Researcher: The target is 5-carboxymethyl-2-hydroxymuconate Delta-isomerase from Phyllobacteriaceae: MPHITIEYSAGSSRRIDIDALARAVHSAAQSSGHFAPNVVRTFAQEANFSCVADEADDNCFVQIIMRMAPGRTREVRKEISQLVFAAAAYAVAKELERGRLGLRIDITESDPELSVSRNTLPL

The starting minibinder is: MDEEDDEEIEREFRRNAEIFERLVELYKELMKKGPHDLDDAIELAAEGMGNHMTGTGDFNDPRTKRYAEYLKKKFREKLGEQ

A model of the two together, with the target as the first chain:
């Protein structure tokens, strides 16, 4: 149900452990208490080409887009974004301290009339 | 550190007590898996919650930094017990 896409700038994987980042984000969403068990889907993908700020070679940017069904309050969505962001920031803390990383999360809501799904994954 | 600022920060901390407890639980779990030491976790948690409380989006904002210093003590109490 929630679908998390982690997009990161070209070359970021040289300094960021993407597997650790994706697992941290996934786990934070699952343990947030606002989703049914085992419904979180997390994907991480590198940009084929990117321009980040002044285009210095060291620049990295990680953005997280979290799409979920409607029905949660703004306060609940704010809590989810804070928890997931906290997990992501922990995974990339070294690069945040270096001062060459941007990190962002945004939440979007799907339209249930335009969404079709069938899930045969075990609970 | 002004007494008026400390009183305001304490009030805002109490208004955010639920997210504080959730962040404590989150960082306890993250530290089991990651290589970061306790001091790194405290700093990250305090900075993140300080930014949440001020709503500025700017980690260099002086008010956010003051909140983060107060919060380091709170997170150290909870995360340091492990």
């Amino acid at each position: 149900m929630p679908h998390i896409t982690i997009e990161y700038s070209a070359g970021s994987s040289r300094r960021i452990d993407i597997d650790a980042l994706a697992r941290a984000v996934h786990s934070a969403a699952q343990s947030s208490g606002h989703f049914a068990p085992n419904v979180v889907r997390t994907f991480a993908q590198e940009a084929n080409f990117s321009c980040v700020a002044d285009e210095a070679d060291d620049n990295c940017f990680v953005q997280i887009i979290m799409r979920m069904a409607p029905g949660r309050t703004r306060e609940v969505r704010k809590e989810i974004s804070q928890l997931v962001f906290a997990a992501a920031a922990y995974a990339v803390a070294k690069e945040l301290e270096r001062g060459r990383l941007g990190l962002r999360i945004d939440i979007t809501e799907s339209d249930p009339e335009l969404s079709v799904s069938r899930n045969t994954l075990p609970l | 550190m002004d007494e008026e600022d400390d009183e305001e920060i304490e009030r805002e901390f109490r208004r955010n007590a639920e997210i504080f407890e959730r962040l404590v639980e989150l960082y306890k779990e993250l530290m089991k898996k990651g290589p970061h030491d306790l001091d790194d976790a405290i700093e990250l948690a305090a900075e993140g919650m300080g930014n949440h409380m001020t709503g500025t989006g700017d980690f260099n904002d002086p008010r956010t930094k003051r909140y983060a210093e107060y919060l380091k003590k709170k997170f150290r109490e909870k995360l340091g017990e492990q």

Modeller: All structures and binding outcomes here are computed predictions, not measurements.

Researcher: The first trial is His36→Lys, in a binder loop. What happens?

Modeller: The starting design, our reference, has no reliable placement on the target, so its contacts are unknown. Predicted binding is weaker with lysine. This variant cannot be placed either, leaving the loss unexplained.

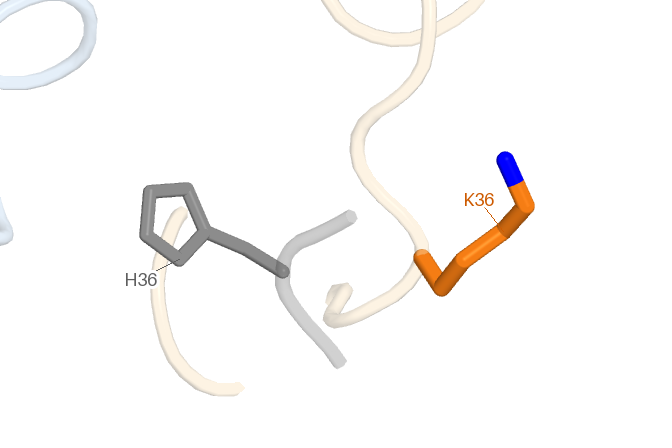
His36→Lys, with the old binder overlaid on the new pose, the old side chain gray and the new orange; target residues, blue in close-ups, are too distant to appear. Only one of the repeated predictions is pictured each time, with dashes for its possible hydrogen bonds; the text counts only contacts that most of the models share.

Researcher: And Arg22→Tyr, in the binder's first helix?

Modeller: Arginine's partners are likewise unknown. The mutation weakens predicted binding, and no dependable interface emerges to say why.

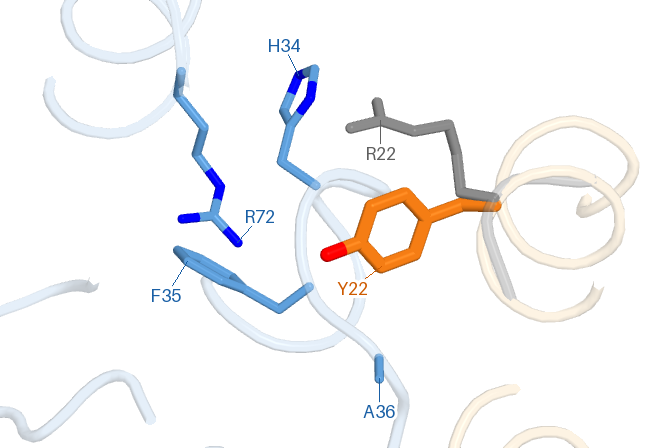
Arg22→Tyr, with the old binder overlaid on the new pose, beside target His34, Phe35, Ala36 and Arg72.

Researcher: What about Gly48→Tyr, in the second helix?

Modeller: Again there are no trustworthy starting contacts. Binding is predicted to be weaker, and the docking remains too uncertain to interpret.

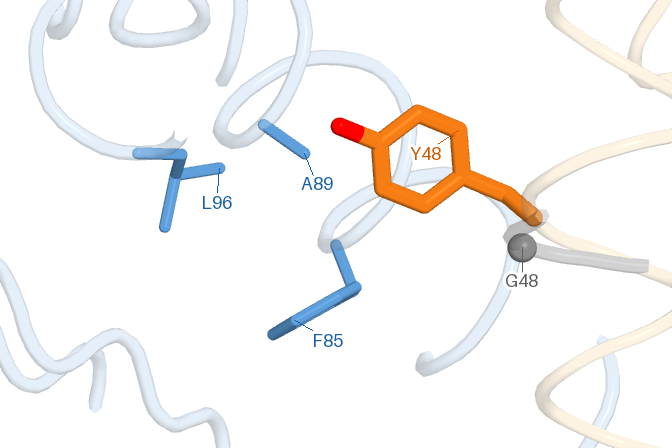
Gly48→Tyr with target Phe85, Ala89 and Leu96.

Researcher: Back in the loop, how does His36→Val compare?

Modeller: Predicted binding is about the same, so the start remains the reference. Valine does rest against target Tyr90, but that brings no clear advantage.

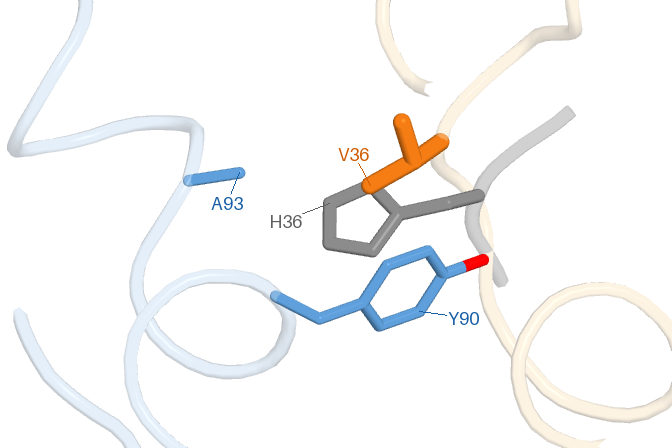
His36→Val with target Tyr90 and Ala93.

Researcher: What does Ile19→Phe do in the first helix?

Modeller: Isoleucine's contacts cannot be assigned. With phenylalanine, predicted binding is stronger, and this becomes the reference. The ring lies against Glu79, Gln82 and Leu83 on a target helix. Its broad face probably covers the leucine and the hydrocarbon stems of the two polar residues, helping to seat the binder.

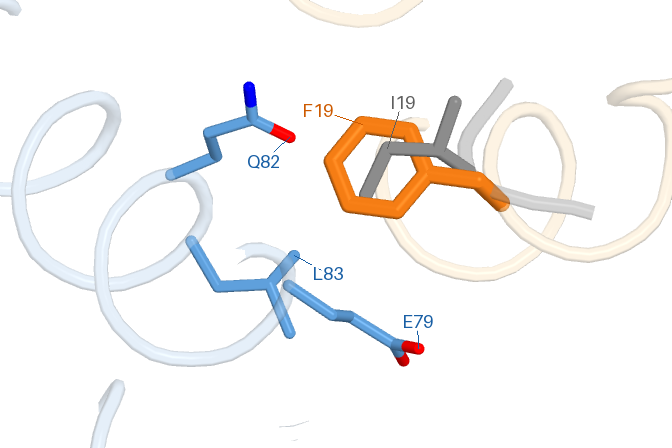
Ile19→Phe with target Glu79, Gln82 and Leu83.

Researcher: Next is Asp40→Asn, in the second helix. What does the aspartate touch?

Modeller: It forms a salt bridge with target Lys94 but sits near the like charge of Glu97. Predicted binding is essentially unchanged, and the reference keeps aspartate. Asparagine only grazes target Ala93 and Glu97; losing an attraction and a repulsion together may cancel out. The binder's loop also trades His36 packing on target Tyr90 for backbone hydrogen bonds from Pro35 and Asp37.

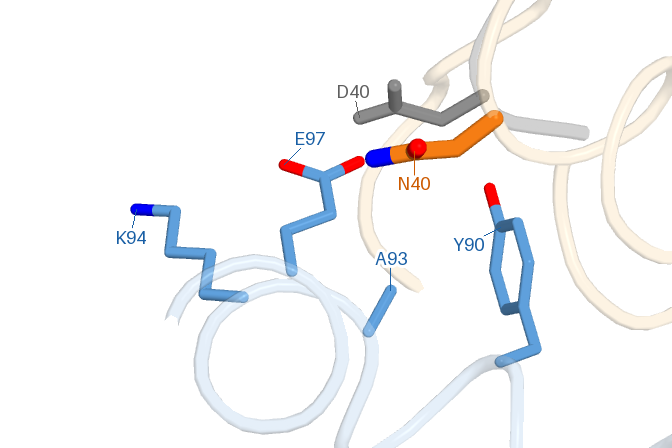
Asp40→Asn with target Tyr90, Ala93, Lys94 and Glu97.

Researcher: And Tyr27→Trp, in the first helix?

Modeller: The tyrosine hydrogen-bonds to the backbone of target Ala86 and nestles against Ala86 and Tyr90. Predicted binding is far weaker after the swap. The binder loses its defined placement, perhaps because the larger indole cannot reproduce the tyrosine's fit and hydroxyl bond.

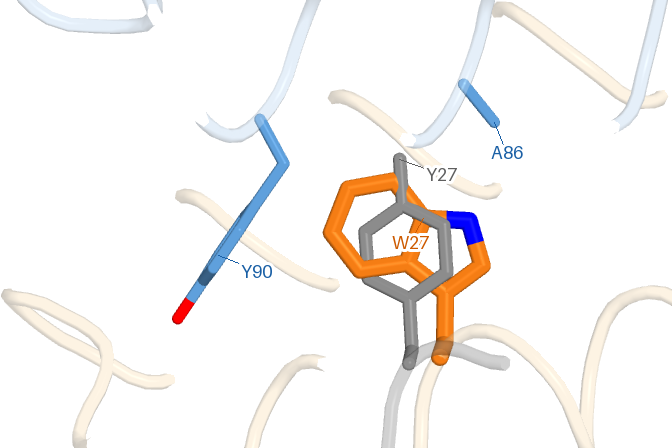
Tyr27→Trp with target Ala86 and Tyr90.

Researcher: How does His36→Ser fare?

Modeller: In this reference, the loop histidine leans on target Tyr90 and hydrogen-bonds to its backbone. Serine gives weaker predicted binding. The complex becomes uncertain, and serine may simply be too small to cover the ring.

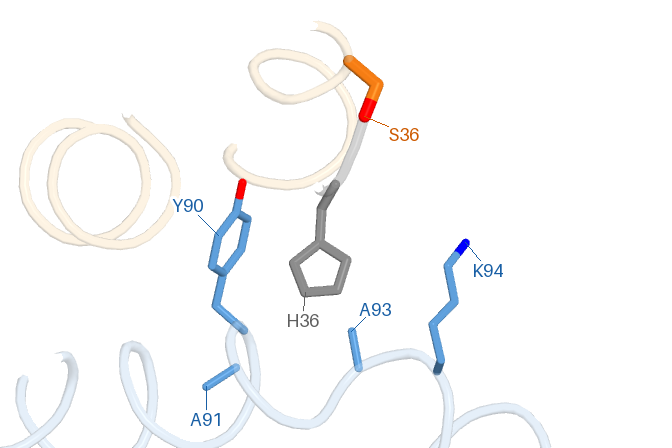
His36→Ser, with the variant overlaid on the earlier pose, beside target Tyr90, Ala91, Ala93 and Lys94.

Researcher: What about Leu30→Trp, in the first helix?

Modeller: Leucine sits against target Ala87 and Tyr90. Modelled binding weakens, and the binder no longer docks reliably. Tryptophan is probably too bulky for that space.

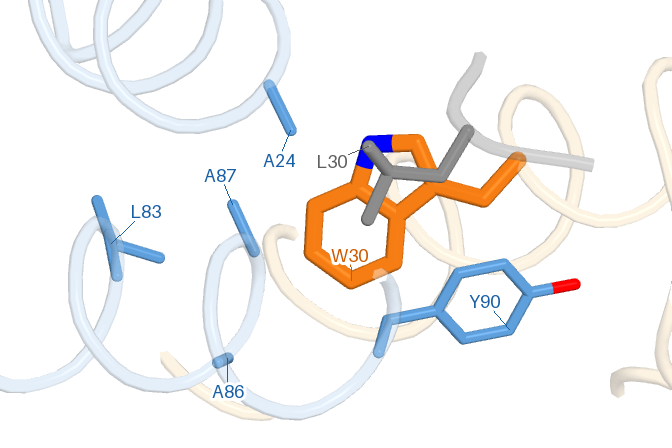
Leu30→Trp with target Ala24, Leu83, Ala86, Ala87 and Tyr90.

Researcher: What happens with His36→Leu + Gly48→Val?

Modeller: The loop histidine has its packing and hydrogen bond with target Tyr90, while the second-helix glycine has no consistent partner. Together the mutations strengthen predicted binding, and both enter the reference. Leu36 meets target Tyr90 and Ala93, and Val48 covers target Ala86. Binder Arg22 also gains contact with target Leu83, while binder Leu26 shifts from Leu83 to Ala86. Added nonpolar contact is a plausible cause, but neither mutation can be credited alone.

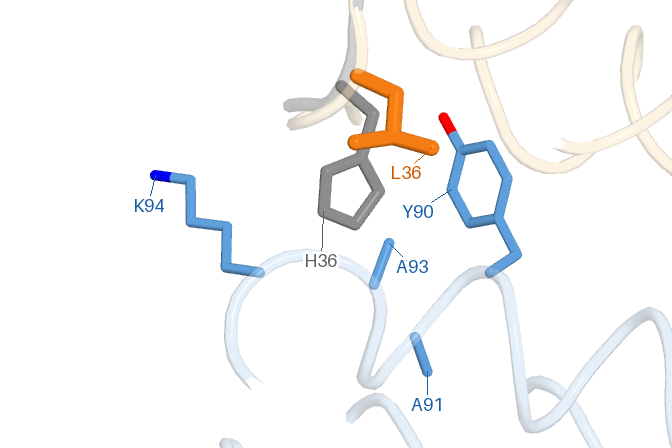
His36→Leu with target Tyr90, Ala91, Ala93 and Lys94.

Researcher: How does Tyr27→Trp behave on this reference?

Modeller: Tyrosine still touches target Ala86 and Tyr90 and bonds to the Ala86 backbone. Predicted binding comes out weaker. This time the binder stays docked and tryptophan touches both residues, but the hydrogen bond is gone, suggesting that the hydroxyl matters. Binder Arg22 and Leu26 also lose their packing against target Glu79 and Ala86, respectively.

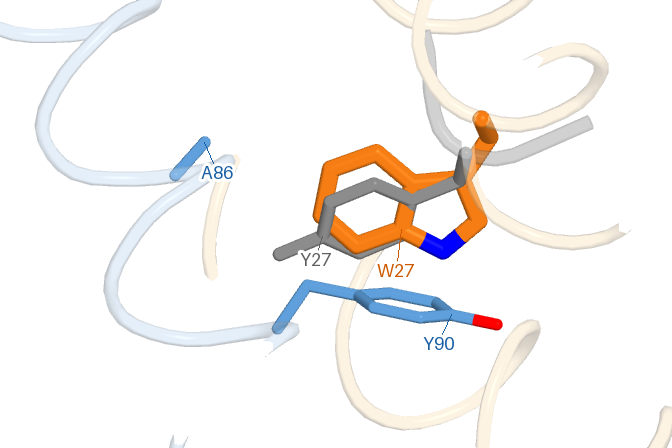
Tyr27→Trp with target Ala86 and Tyr90.

Researcher: And Pro35→Val, in the binder's loop?

Modeller: Proline only brushes target Tyr90. Binding is predicted to be far weaker, with no settled arrangement of the complex. So slight a contact does not explain that; proline's rigid ring may instead hold the loop in shape.

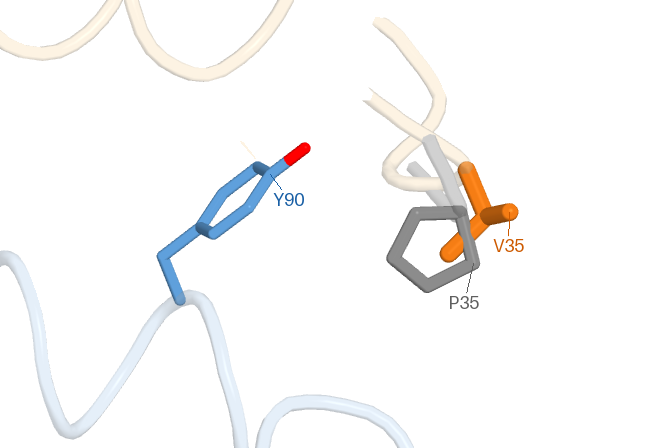
Pro35→Val with target Tyr90.

Researcher: What does Phe59→Gln do, in a later loop?

Modeller: The binder's phenylalanine rests on target Phe85. Replacing it makes predicted binding weaker. Glutamine finds no lasting partner, so the likely cost is the lost contact between two aromatic rings.

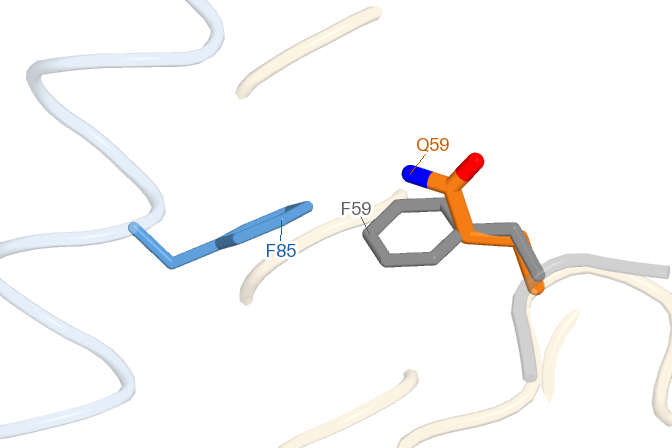
Phe59→Gln with target Phe85.

Researcher: What about Asp40→Leu, in the second helix?

Modeller: Aspartate now lies near target Glu97 without its earlier salt bridge. Predicted binding is stronger, and Leu40 joins the reference. It presses against target Ala93 and Glu97. Binder Leu44 moves from target Tyr90 to Ala93, and binder Leu26 returns from Ala86 to Leu83. Relief of repulsion may help, but asparagine made no difference on an earlier reference, so leucine's nonpolar surface probably contributes.

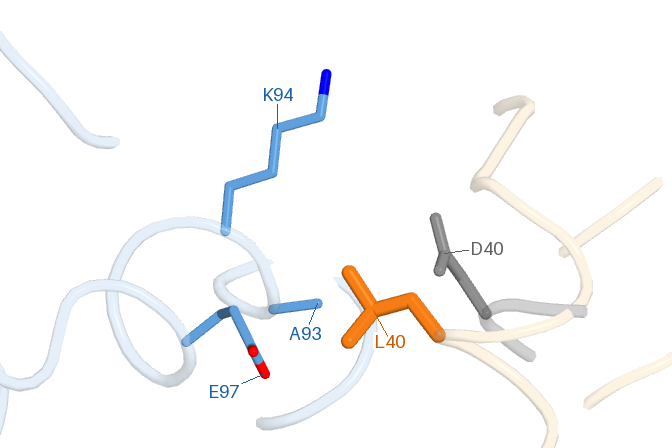
Asp40→Leu with target Ala93, Lys94 and Glu97.

Researcher: And Leu30→Pro, in the first helix?

Modeller: Leucine here spans target Ala24, Ala87 and Tyr90. The variant's predicted binding is weaker. Proline keeps only Tyr90, to which its backbone and that of binder Met31 now hydrogen-bond, while binder Gly34 loses its bond. Binder Leu26 also slips from target Ala28 to Ala86. Proline probably covers too little and may distort the helix.

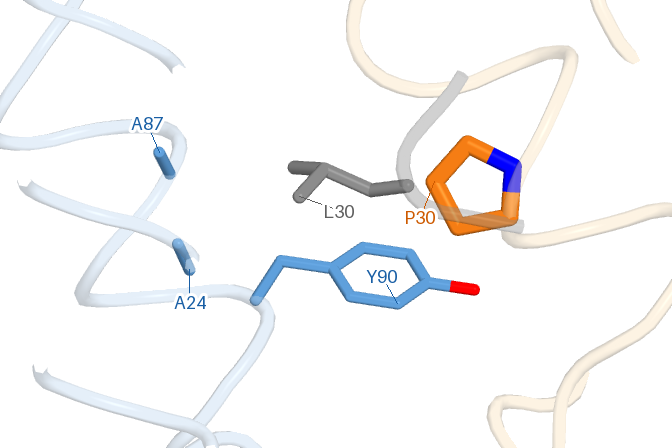
Leu30→Pro with target Ala24, Ala87 and Tyr90.

Researcher: How does Gly34→Asn, in the loop, turn out?

Modeller: The glycine's backbone hydrogen-bonds to target Tyr90. Asparagine gives stronger predicted binding and is carried into the reference. It makes the same backbone bond, so the contacts do not explain the gain.

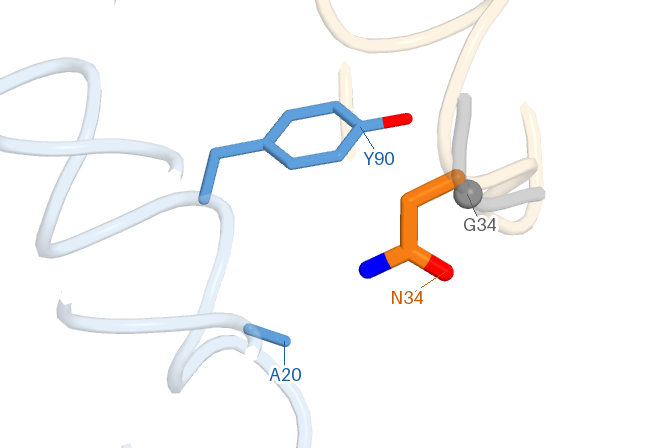
Gly34→Asn with target Ala20 and Tyr90.

Researcher: What about Thr56→Phe?

Modeller: This binder loop threonine has no persistent contact with the target. Predicted binding stays about level, and the reference is unchanged. Phenylalanine finds no partner either, presumably because the position lies outside the interface.

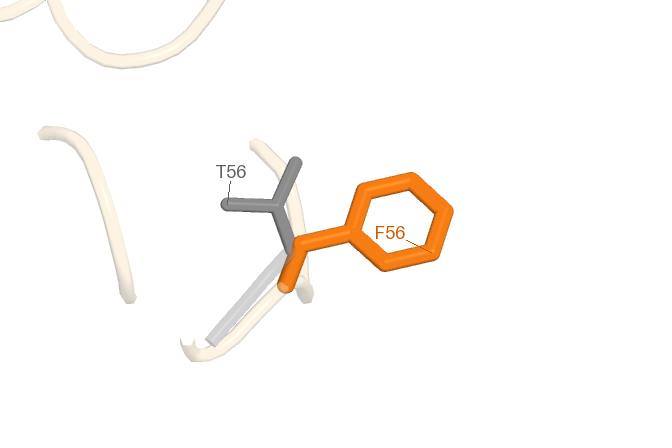
Thr56→Phe, with no target residue near enough to draw.

Researcher: And Tyr27→Glu + Leu30→Ile, both in the first helix?

Modeller: Tyrosine bonds to the target's Ala86 backbone and touches Ala86 and Tyr90, while leucine covers target Ala24, Ala87 and Tyr90. Predicted binding is far weaker, and the binder cannot be placed reliably. Glutamate may put a charge on a nonpolar patch, and isoleucine's branching may fit poorly, but their effects cannot be separated.

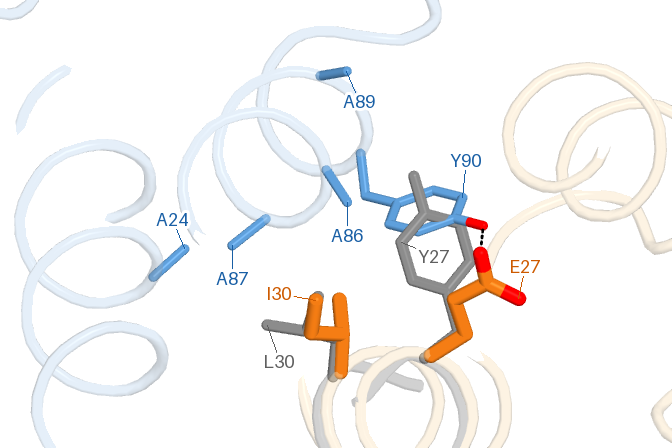
Tyr27→Glu + Leu30→Ile with target Ala24, Ala86, Ala87, Ala89 and Tyr90.

Researcher: Which design is best overall?

Modeller: The one carrying Ile19→Phe + Gly34→Asn + His36→Leu + Asp40→Leu + Gly48→Val. Its predicted binding is far stronger than the start's, and its interface is modelled with confidence: MDEEDDEEIEREFRRNAEFFERLVELYKELMKKNPLDLDLAIELAAEVMGNHMTGTGDFNDPRTKRYAEYLKKKFREKLGEQ

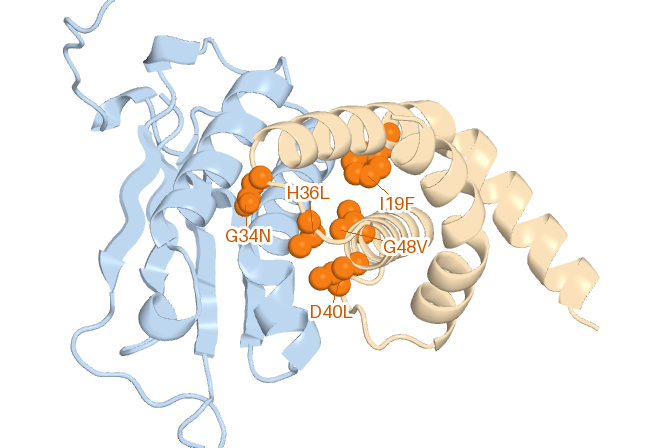
The final complex, with the target pale blue, the binder pale orange and side chains that differ from the start as orange spheres.

Researcher: So what does this target want from a binder?

Modeller: The predictions favor nonpolar cover along the target helix from Glu79 to Glu97, especially around Tyr90 and the nearby alanines. On the binder's first helix, that means an aromatic ring at 19, a tyrosine at 27 to bond with the target's Ala86 backbone, and a leucine-sized side chain at 30. Binder Leu26 and Met31 extend the packing, and Arg22 forms a salt bridge with target Glu79.

Elsewhere on the binder, they favor leucine at 40, the pair of Leu36 and Val48, and a ring at 59 against target Phe85. Binder Leu44 adds packing, and His52 hydrogen-bonds to target Lys78 and Gln82. In the binder's loop they prefer Asn34 and Pro35, for reasons the contacts leave open.

They disfavor tryptophan at 27 or 30, proline at 30, lysine or serine at 36, valine at 35 and glutamine at 59, along with the pairing of Glu27 and Ile30. Tyrosine at 22 or 48 also weakens predicted binding, at least in the starting design.